The binder covers a mixed surface of its target, a DUF302 domain-containing protein from Acetatifactor. Strands and their neighboring loops, bordered by helices, present acidic side chains alongside nonpolar and aromatic ones. The binder is a nanobody of 116 residues.

Target sequence: MDRLAENQYKLDININQMKKVGFKFDHELEEYVYKFPVYKYNGIPLIFCKLGIDEDTKRIWFNVCDSNNILYSPYYYKEFGKNRIIPQIEKEILKVLNKLKATKVN

Starting binder: EVQLVESGGGLVQAGGSLGLSCSASGLTGVFTRSGWYRQAPGKQREFVARIYLLGNTDYADTVKGRFTISRDNAKNTVYLQMNSLKPEDTAVYYCSSPLADNSKYWGQGTLVTVSS

The predicted pose of the binder on its target:
Amino acid sequence: MDRLAENQYKLDININQMKKVGFKFDHELEEYVYKFPVYKYNGIPLIFCKLGIDEDTKRIWFNVCDSNNILYSPYYYKEFGKNRIIPQIEKEILKVLNKLKATKVN
Amino acid sequence: EVQLVESGGGLVQAGGSLGLSCSASGLTGVFTRSGWYRQAPGKQREFVARIYLLGNTDYADTVKGRFTISRDNAKNTVYLQMNSLKPEDTAVYYCSSPLADNSKYWGQGTLVTVSS
């Protein structure tokens, strides 16, 4: 089963629309970012997604990271093996893509 | 401190090929979603190619089929292979990427000149 990856969805909205839906400017990345939890344990968010829109292509990019902004390695590297949390992370990202009305790119 | 360094630029005839490299100095970090951009004299900088963390790629329509972006994580290097070059590809090429510190960096650029 293929992992949900960046650049498979697009969303063409301007900066005012991005701010209205909850994107906030990230000074280190120099981009507007929508941050949301993708995994909670006992109600405590432990894994997050930072999601943005590539200004040039309108394609969605995202990073899956922990609360310290460190990339969540099991999402990205096969040598960390299968992980039961991954399907939950993908489900939450898809929910947000649908909420934002992003469309899949063929 | 942290610097992205492009190399591989030069003069080439139309129809030729050229390979660009982008390396990070002063870091042992991982390139994340990396990109190549170019700026021709008197024009705005434009997107050329992107490679994402999982290896997916995007290209500007003007270079699709001719240019290939790739990444070698072991060498901490991102590449742009440019084939079937045209005079309109003449530009200063820049690489850019957020690195492991989640901050965006730019290189200083490498000049590619394609003569007719």

Numbering runs sequentially along each chain and follows no antibody scheme. Every structure and every shift in binding described here is a computed prediction, unconfirmed by measurement.

At the start, the binder's CDR1 loop pairs R33 with target E31. In CDR2, R50 pairs with target D54 and D56, while L53 rests against target L71 and Y76. CDR3 lies along target E28, L29 and N69. Each candidate makes two replacements in the best design so far.

## Candidate 1: positions 58 and 103

With D to S at position 58 in CDR2 and S to D at position 103 in CDR3, the binder is predicted to be far looser than the starting design. No reliable binding arrangement emerges. D58 originally makes a hydrogen bond to target N7 and a salt bridge to R59. S103 only grazes target E28, but an aspartate there could be repelled by it. The two effects cannot be separated.

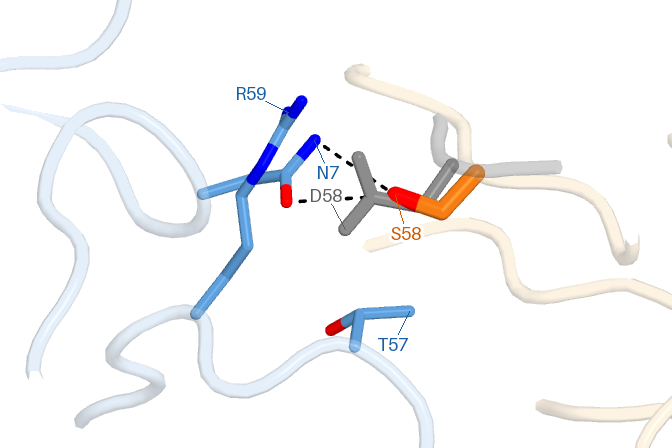
D to S at position 58 near target N7, T57 and R59, with the old side chain gray, the new one orange and target residues blue. Dashes in these pictures mark polar contacts in a single prediction; the discussion ignores those that don't recur across predictions.

## Candidate 2: positions 33 and 56

The variant with R to Y at position 33 and N to D at position 56 may well bind much less tightly, according to the prediction. Its placement on the target is uncertain. Tyrosine is bulky and cannot reproduce the salt bridge from R33 to target E31. Binder N56 hydrogen bonds to target N7 and the backbone of E6, and aspartate would remove its donor group while bringing negative charge near E6.

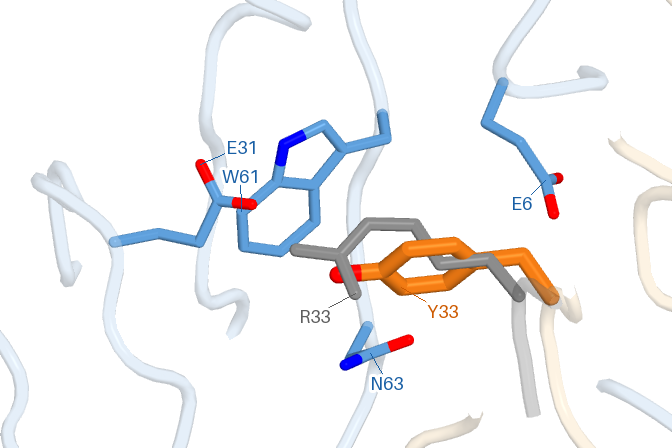
R to Y at position 33, with target E6, E31, W61 and N63.

## Candidate 3: positions 53 and 102

For predicted binding, L to I at position 53 with N to H at position 102 is neutral. Isoleucine preserves leucine's packing against target L71 and Y76 and the backbone hydrogen bond to E6. Histidine gives up the hydrogen bond from N102 to target N69 and only brushes its surroundings, so that bond seems dispensable here. The starting design stays in place.

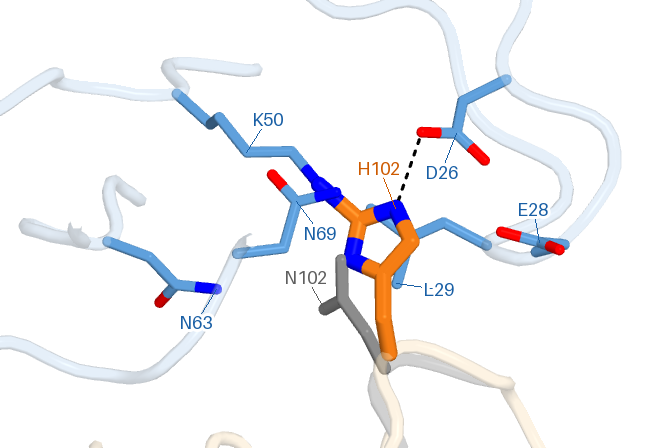
N to H at position 102, with target E28, L29, K50 and N69.

## Candidate 4: positions 33 and 102

Replacing R to E at position 33 and N to Q at position 102 gives a binder expected to be far looser than the best design so far. No dependable complex is found. The charge reversal puts a carboxylate opposite target E31, plausibly turning attraction into repulsion. Glutamine also lengthens the side chain facing target N69, with unknown effect.

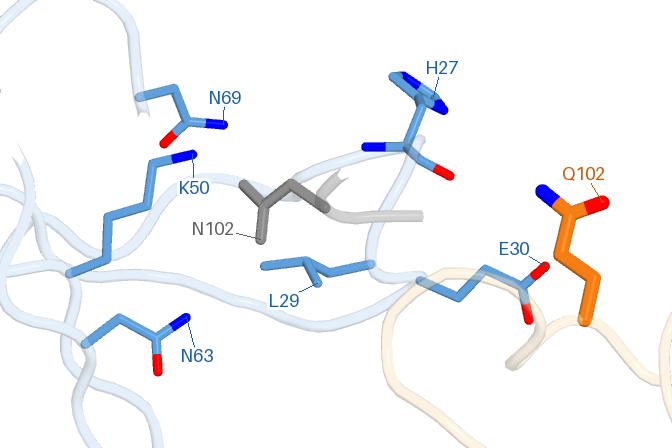
N to Q at position 102, laid onto the earlier design's pose, near target L29, K50, N63 and N69.

## Candidate 5: positions 98 and 104

With P to V at position 98 and K to D at position 104, both in CDR3, the modelled variant may well bind less tightly. Valine still sits against target L29, as proline does. Aspartate loses the backbone hydrogen bond of K104 to target E28 and its packing on L29, perhaps because this acidic stretch disfavors negative charge. The salt bridge from binder R33 to target E31 also disappears, and new contacts from binder T32 and A100 apparently do not compensate.

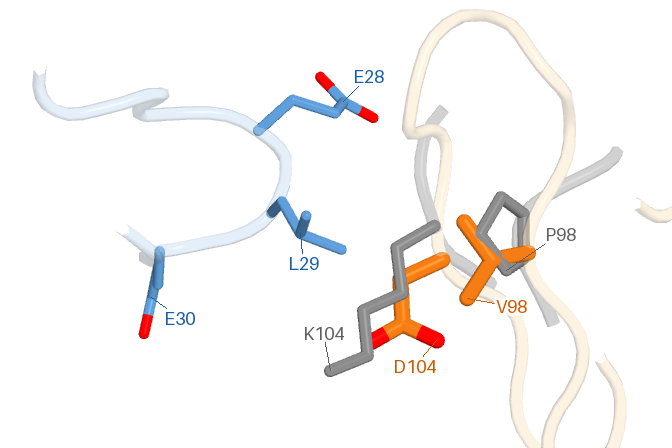
K to D at position 104 and P to V at position 98, with target E28, L29 and E30.

## Candidate 6: positions 30 and 50

The pairing of V to I at position 30 in CDR1 with R to G at position 50 is computed to be detrimental to binding. Position 30 hardly reaches target Y77 with either side chain. Glycine, however, abandons the salt bridges from R50 to target D54 and D56, the likelier cause of the decline.

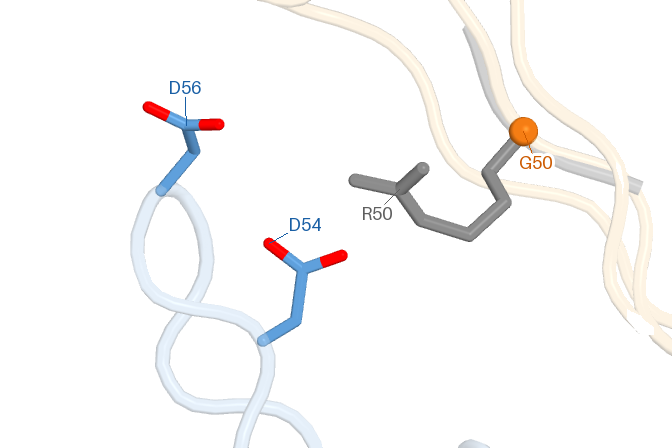
R to G at position 50, opposite target D54 and D56.

## Candidate 7: positions 33 and 58

With R to F at position 33 and D to G at position 58, the prediction is a far looser binder. Its position cannot be established. Phenylalanine might stack against target W61, where R33 packs, but offers E31 no polar partner. Glycine removes the side chain that meets target N7 and R59.

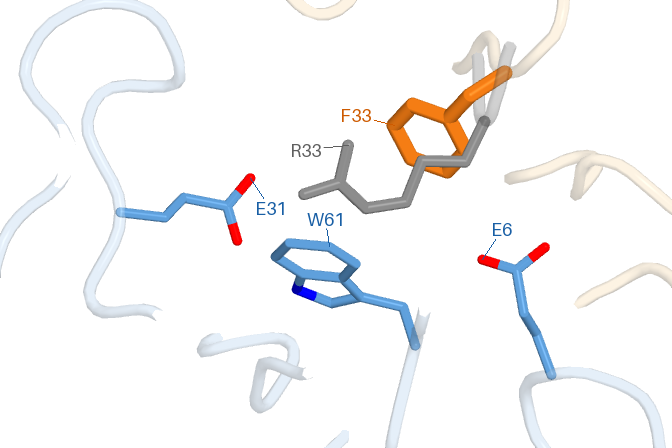
R to F at position 33, laid onto the earlier design's pose, with target E6, E31 and W61.

## Candidate 8: positions 50 and 98

The variant carrying R to N at position 50 and P to L at position 98 is expected to bind much less tightly. It has no convincing pose. Asparagine lacks the reach and charge with which arginine engages target D54 and D56. Losing proline may also relax CDR3 where it meets target L29.

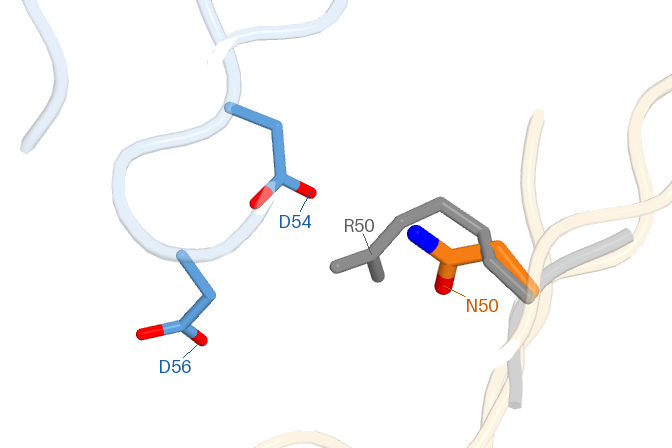
R to N at position 50, with target D54 and D56.

## Candidate 9: positions 58 and 104

As far as predicted binding goes, D to N at position 58 with K to R at position 104 is beneficial. N58 keeps the hydrogen bond to target N7 without the salt bridge to R59. R104 retains lysine's contacts with target E28 and L29, then adds a hydrogen bond to the L29 backbone, packing against E30 and a salt bridge to E31. Arginine's broad charged tip plausibly suits this acidic stretch, although neither replacement is tested alone.

Elsewhere, binder Y52, A100 and W106 gain hydrogen bonds to target D54, L71 and E30, respectively. This becomes the best design so far.

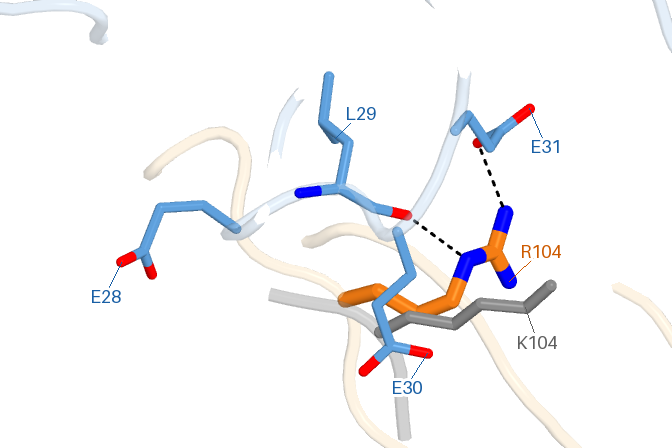
K to R at position 104, with target E28, L29, E30 and E31.

## Candidate 10: positions 33 and 102

With R to L at position 33 and N to L at position 102, the binder is computed to be far looser than candidate 9. No trustworthy arrangement is obtained. Leucine can replace neither the salt bridge from R33 to target E31 nor the hydrogen bonds that N102 now makes to target N63 and the backbone of N69.

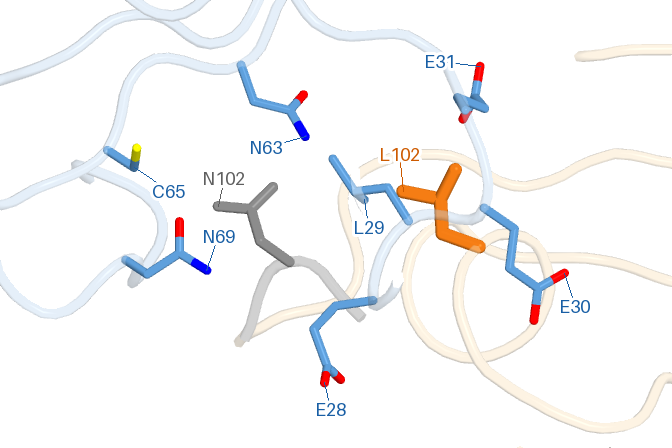
N to L at position 102, laid onto the earlier design's pose, near target L29, N63, C65 and N69.

## Candidate 11: positions 54 and 102

The variant with L to Y at position 54 in CDR2 and N to Y at position 102 may well bind far less tightly, by the prediction. The binder adopts a different pose. Position 54 leaves target R3, A5 and Y76 for L29, N63, N69 and L71, while position 102 leaves target N63 and N69 for I15 and Y32. The larger rings may not fit the original arrangement.

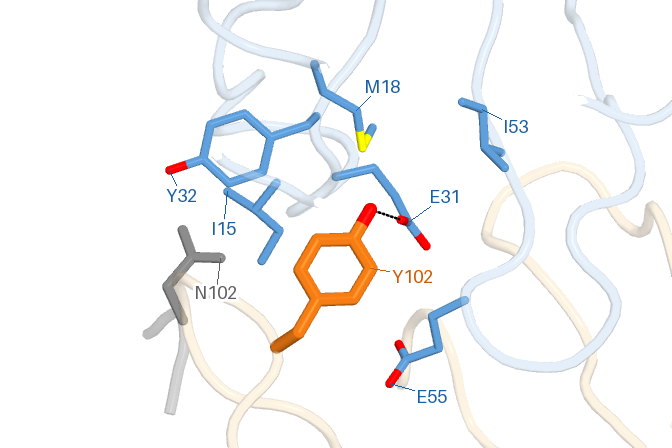
N to Y at position 102, with the old binder laid onto the new pose, near target I15, M18 and Y32.

## Candidate 12: positions 50 and 52

Together, R to L at position 50 and Y to D at position 52 are predicted to be strongly detrimental. Leucine forfeits the salt bridges to target D54 and D56. D52 loses tyrosine's hydrogen bond to target D54 and places its charge close to E6. CDR2 thus turns more negative against an acidic surface, a likely source of the loss.

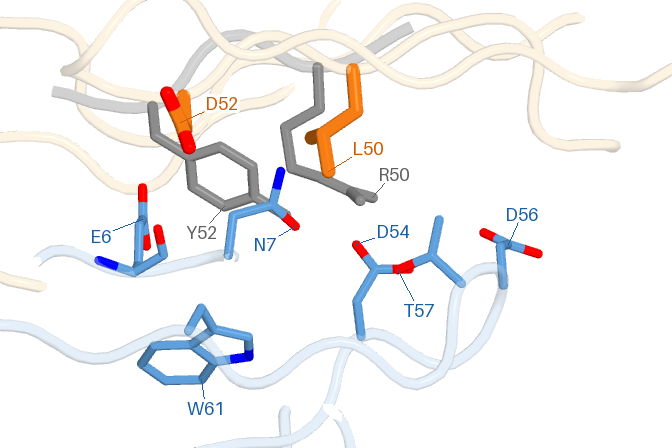
Y to D at position 52 and R to L at position 50, with target E6, N7, D54 and D56.

## Candidate 13: positions 53 and 103

With L to M at position 53 and S to T at position 103, the binder is predicted to be tighter than the best design so far. Methionine keeps the contacts with target L71 and Y76 and also reaches Y77, suggesting that a long, flexible side chain suits this patch. Threonine loses the hydrogen bond that S103 makes to target E28 in candidate 9, while neighboring N102 gains one to target N69. Credit cannot be divided, and both replacements are carried forward.

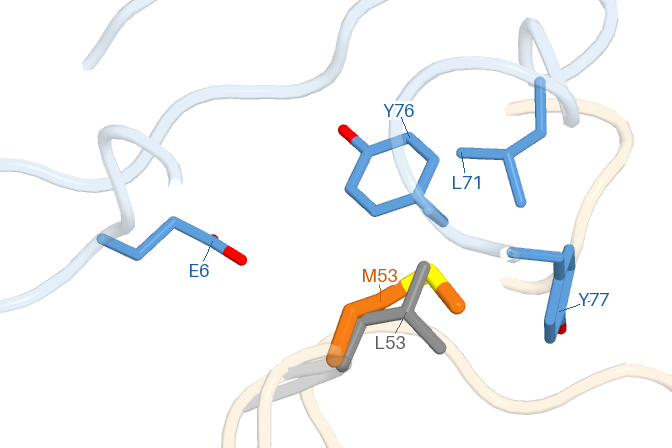
L to M at position 53, with target L71, Y76 and Y77.

## Candidate 14: positions 33 and 53

The variant with R to H at position 33 and M to V at position 53 is expected to bind far less tightly than candidate 13. Histidine stays against target W61 and exchanges the salt bridge to E31 for a hydrogen bond. Valine touches target Y76 but loses L71 and Y77, so it may be too short for the patch.

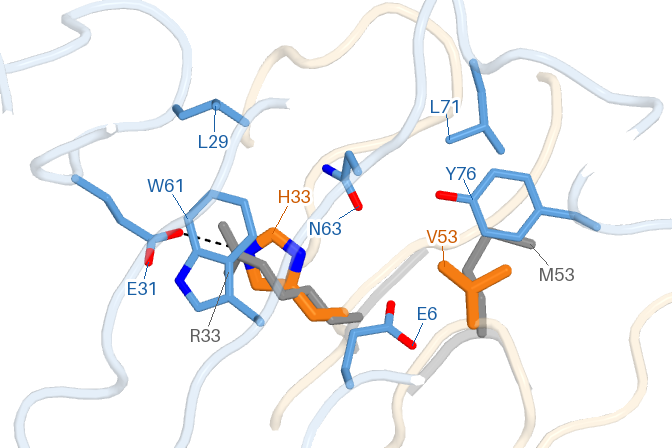
M to V at position 53 and R to H at position 33, with target E31, W61, L71 and Y76.

## Candidate 15: positions 33 and 58

For modelled binding, R to H at position 33 with N to A at position 58 is beneficial. H33 again hydrogen bonds to target E31 and lies against W61. Alanine drops the hydrogen bond to target N7 and scarcely meets T57 and R59. Binder Y52 shifts its packing from target E6 and N7 to D54, and binder T32 and F47 gain contact with target N63 and T57.

These contacts do not clearly explain the gain. Histidine is evidently acceptable here, which points toward valine as the liability in candidate 14. This is now the best design so far.

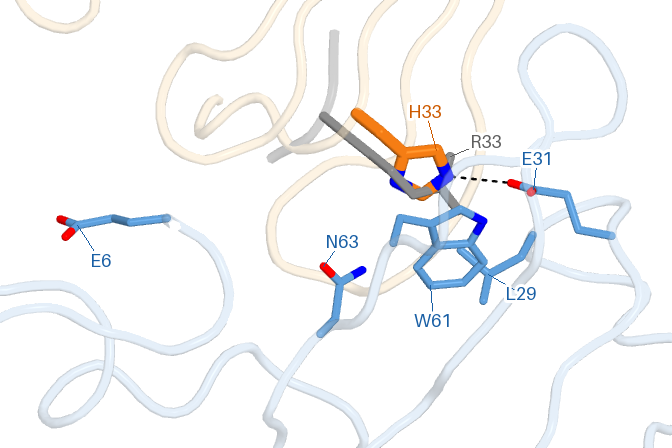
R to H at position 33, with target E31, W61 and N63.

## Candidate 16: positions 52 and 104

With Y to I at position 52 and R to N at position 104, the binder is expected to be far looser than candidate 15. No reliable pose remains. Isoleucine cannot make tyrosine's hydrogen bonds to target D54 and T57, and asparagine is too short and uncharged to reproduce arginine's hold on target E28 through E31. Either loss could matter.

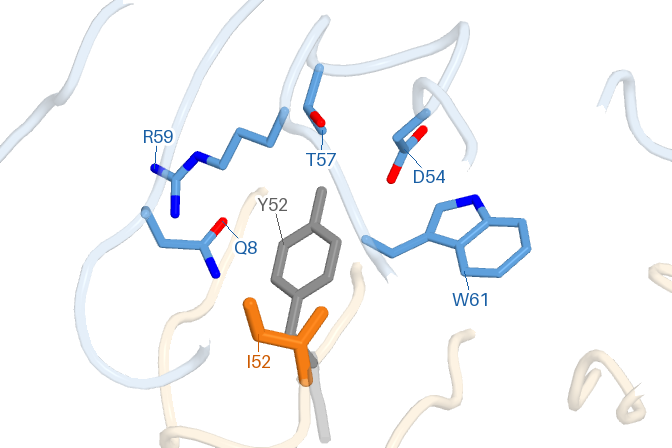
Y to I at position 52, laid onto the earlier design's pose, with target D54, T57, R59 and W61.

## Candidate 17: positions 33 and 56

The variant with H to W at position 33 and N to F at position 56 may well bind much less tightly, according to the computation. Its placement is unresolved. Tryptophan may be too large to sit between target E31 and W61 as histidine does. Phenylalanine also adds bulk where binder N56 now rests against target Q8.

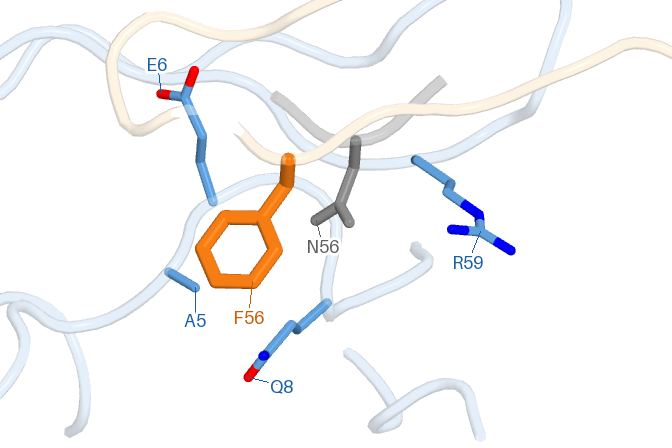
N to F at position 56, with target A5, E6, Q8 and R59.

## Candidate 18: positions 58 and 101

Combining A to G at position 58 with D to G at position 101 in CDR3 is predicted to be detrimental. Both original side chains make only slight contact. G58 has no lasting partner, and G101 gains a backbone hydrogen bond to target K50. However, target L71 loses its packing with binder T32 and its backbone hydrogen bond with binder A100. Added flexibility may unsettle the loops.

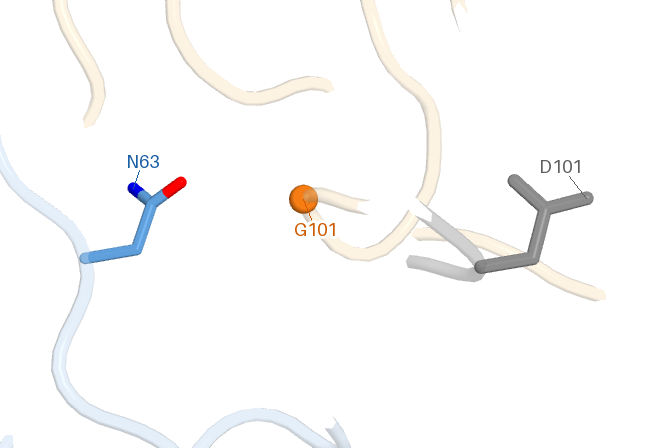
D to G at position 101, with the old binder laid onto the new pose, near target N63.

## What the target asks of a binder

Candidate 15 is the best design overall, with a confidently modelled interface and far stronger predicted binding than the start. It carries H33, M53, A58, T103 and R104.

Final binder: EVQLVESGGGLVQAGGSLGLSCSASGLTGVFTHSGWYRQAPGKQREFVARIYMLGNTAYADTVKGRFTISRDNAKNTVYLQMNSLKPEDTAVYYCSSPLADNTRYWGQGTLVTVSS

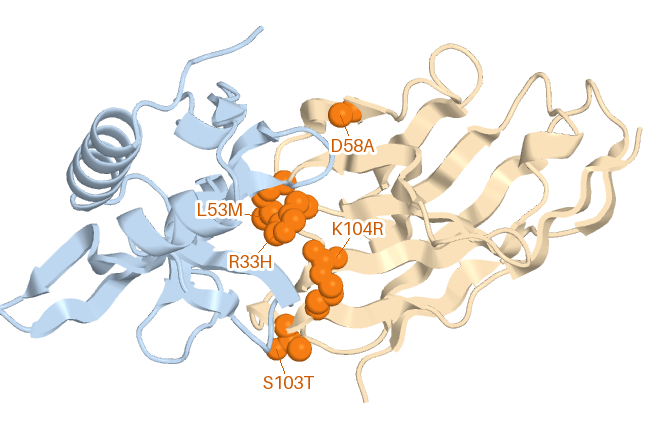
The final complex, with the target pale blue, the binder pale orange and side chains that differ from the start as orange spheres.

The predictions favor long, positive side chains at the target's acidic sites: binder R50 against target D54 and D56, and binder R104 along target E28 through E31. Binder position 33 appears to need a suitably shaped hydrogen bond donor for target E31 that also packs against W61, with histidine and arginine both serving. Binder Y52 supplies a ring and a hydroxyl to the region of target D54, T57 and R59.

At binder position 53, the predictions favor a nonpolar side chain larger than valine, with methionine resting on target Y76 in the final model. Binder P98 covers target L29, T32 and A100 meet target L71, and N102 bonds to target N63 and N69. Position 58 accepts alanine and appears to need no salt bridge.

Because replacements always come in pairs, individual preferences remain inferences. The predictions argue against adding negative charge near the target's carboxylates, removing R50, shortening position 104, putting tyrosine, phenylalanine or tryptophan at position 33, and introducing bulky rings or glycines into the contacting loops.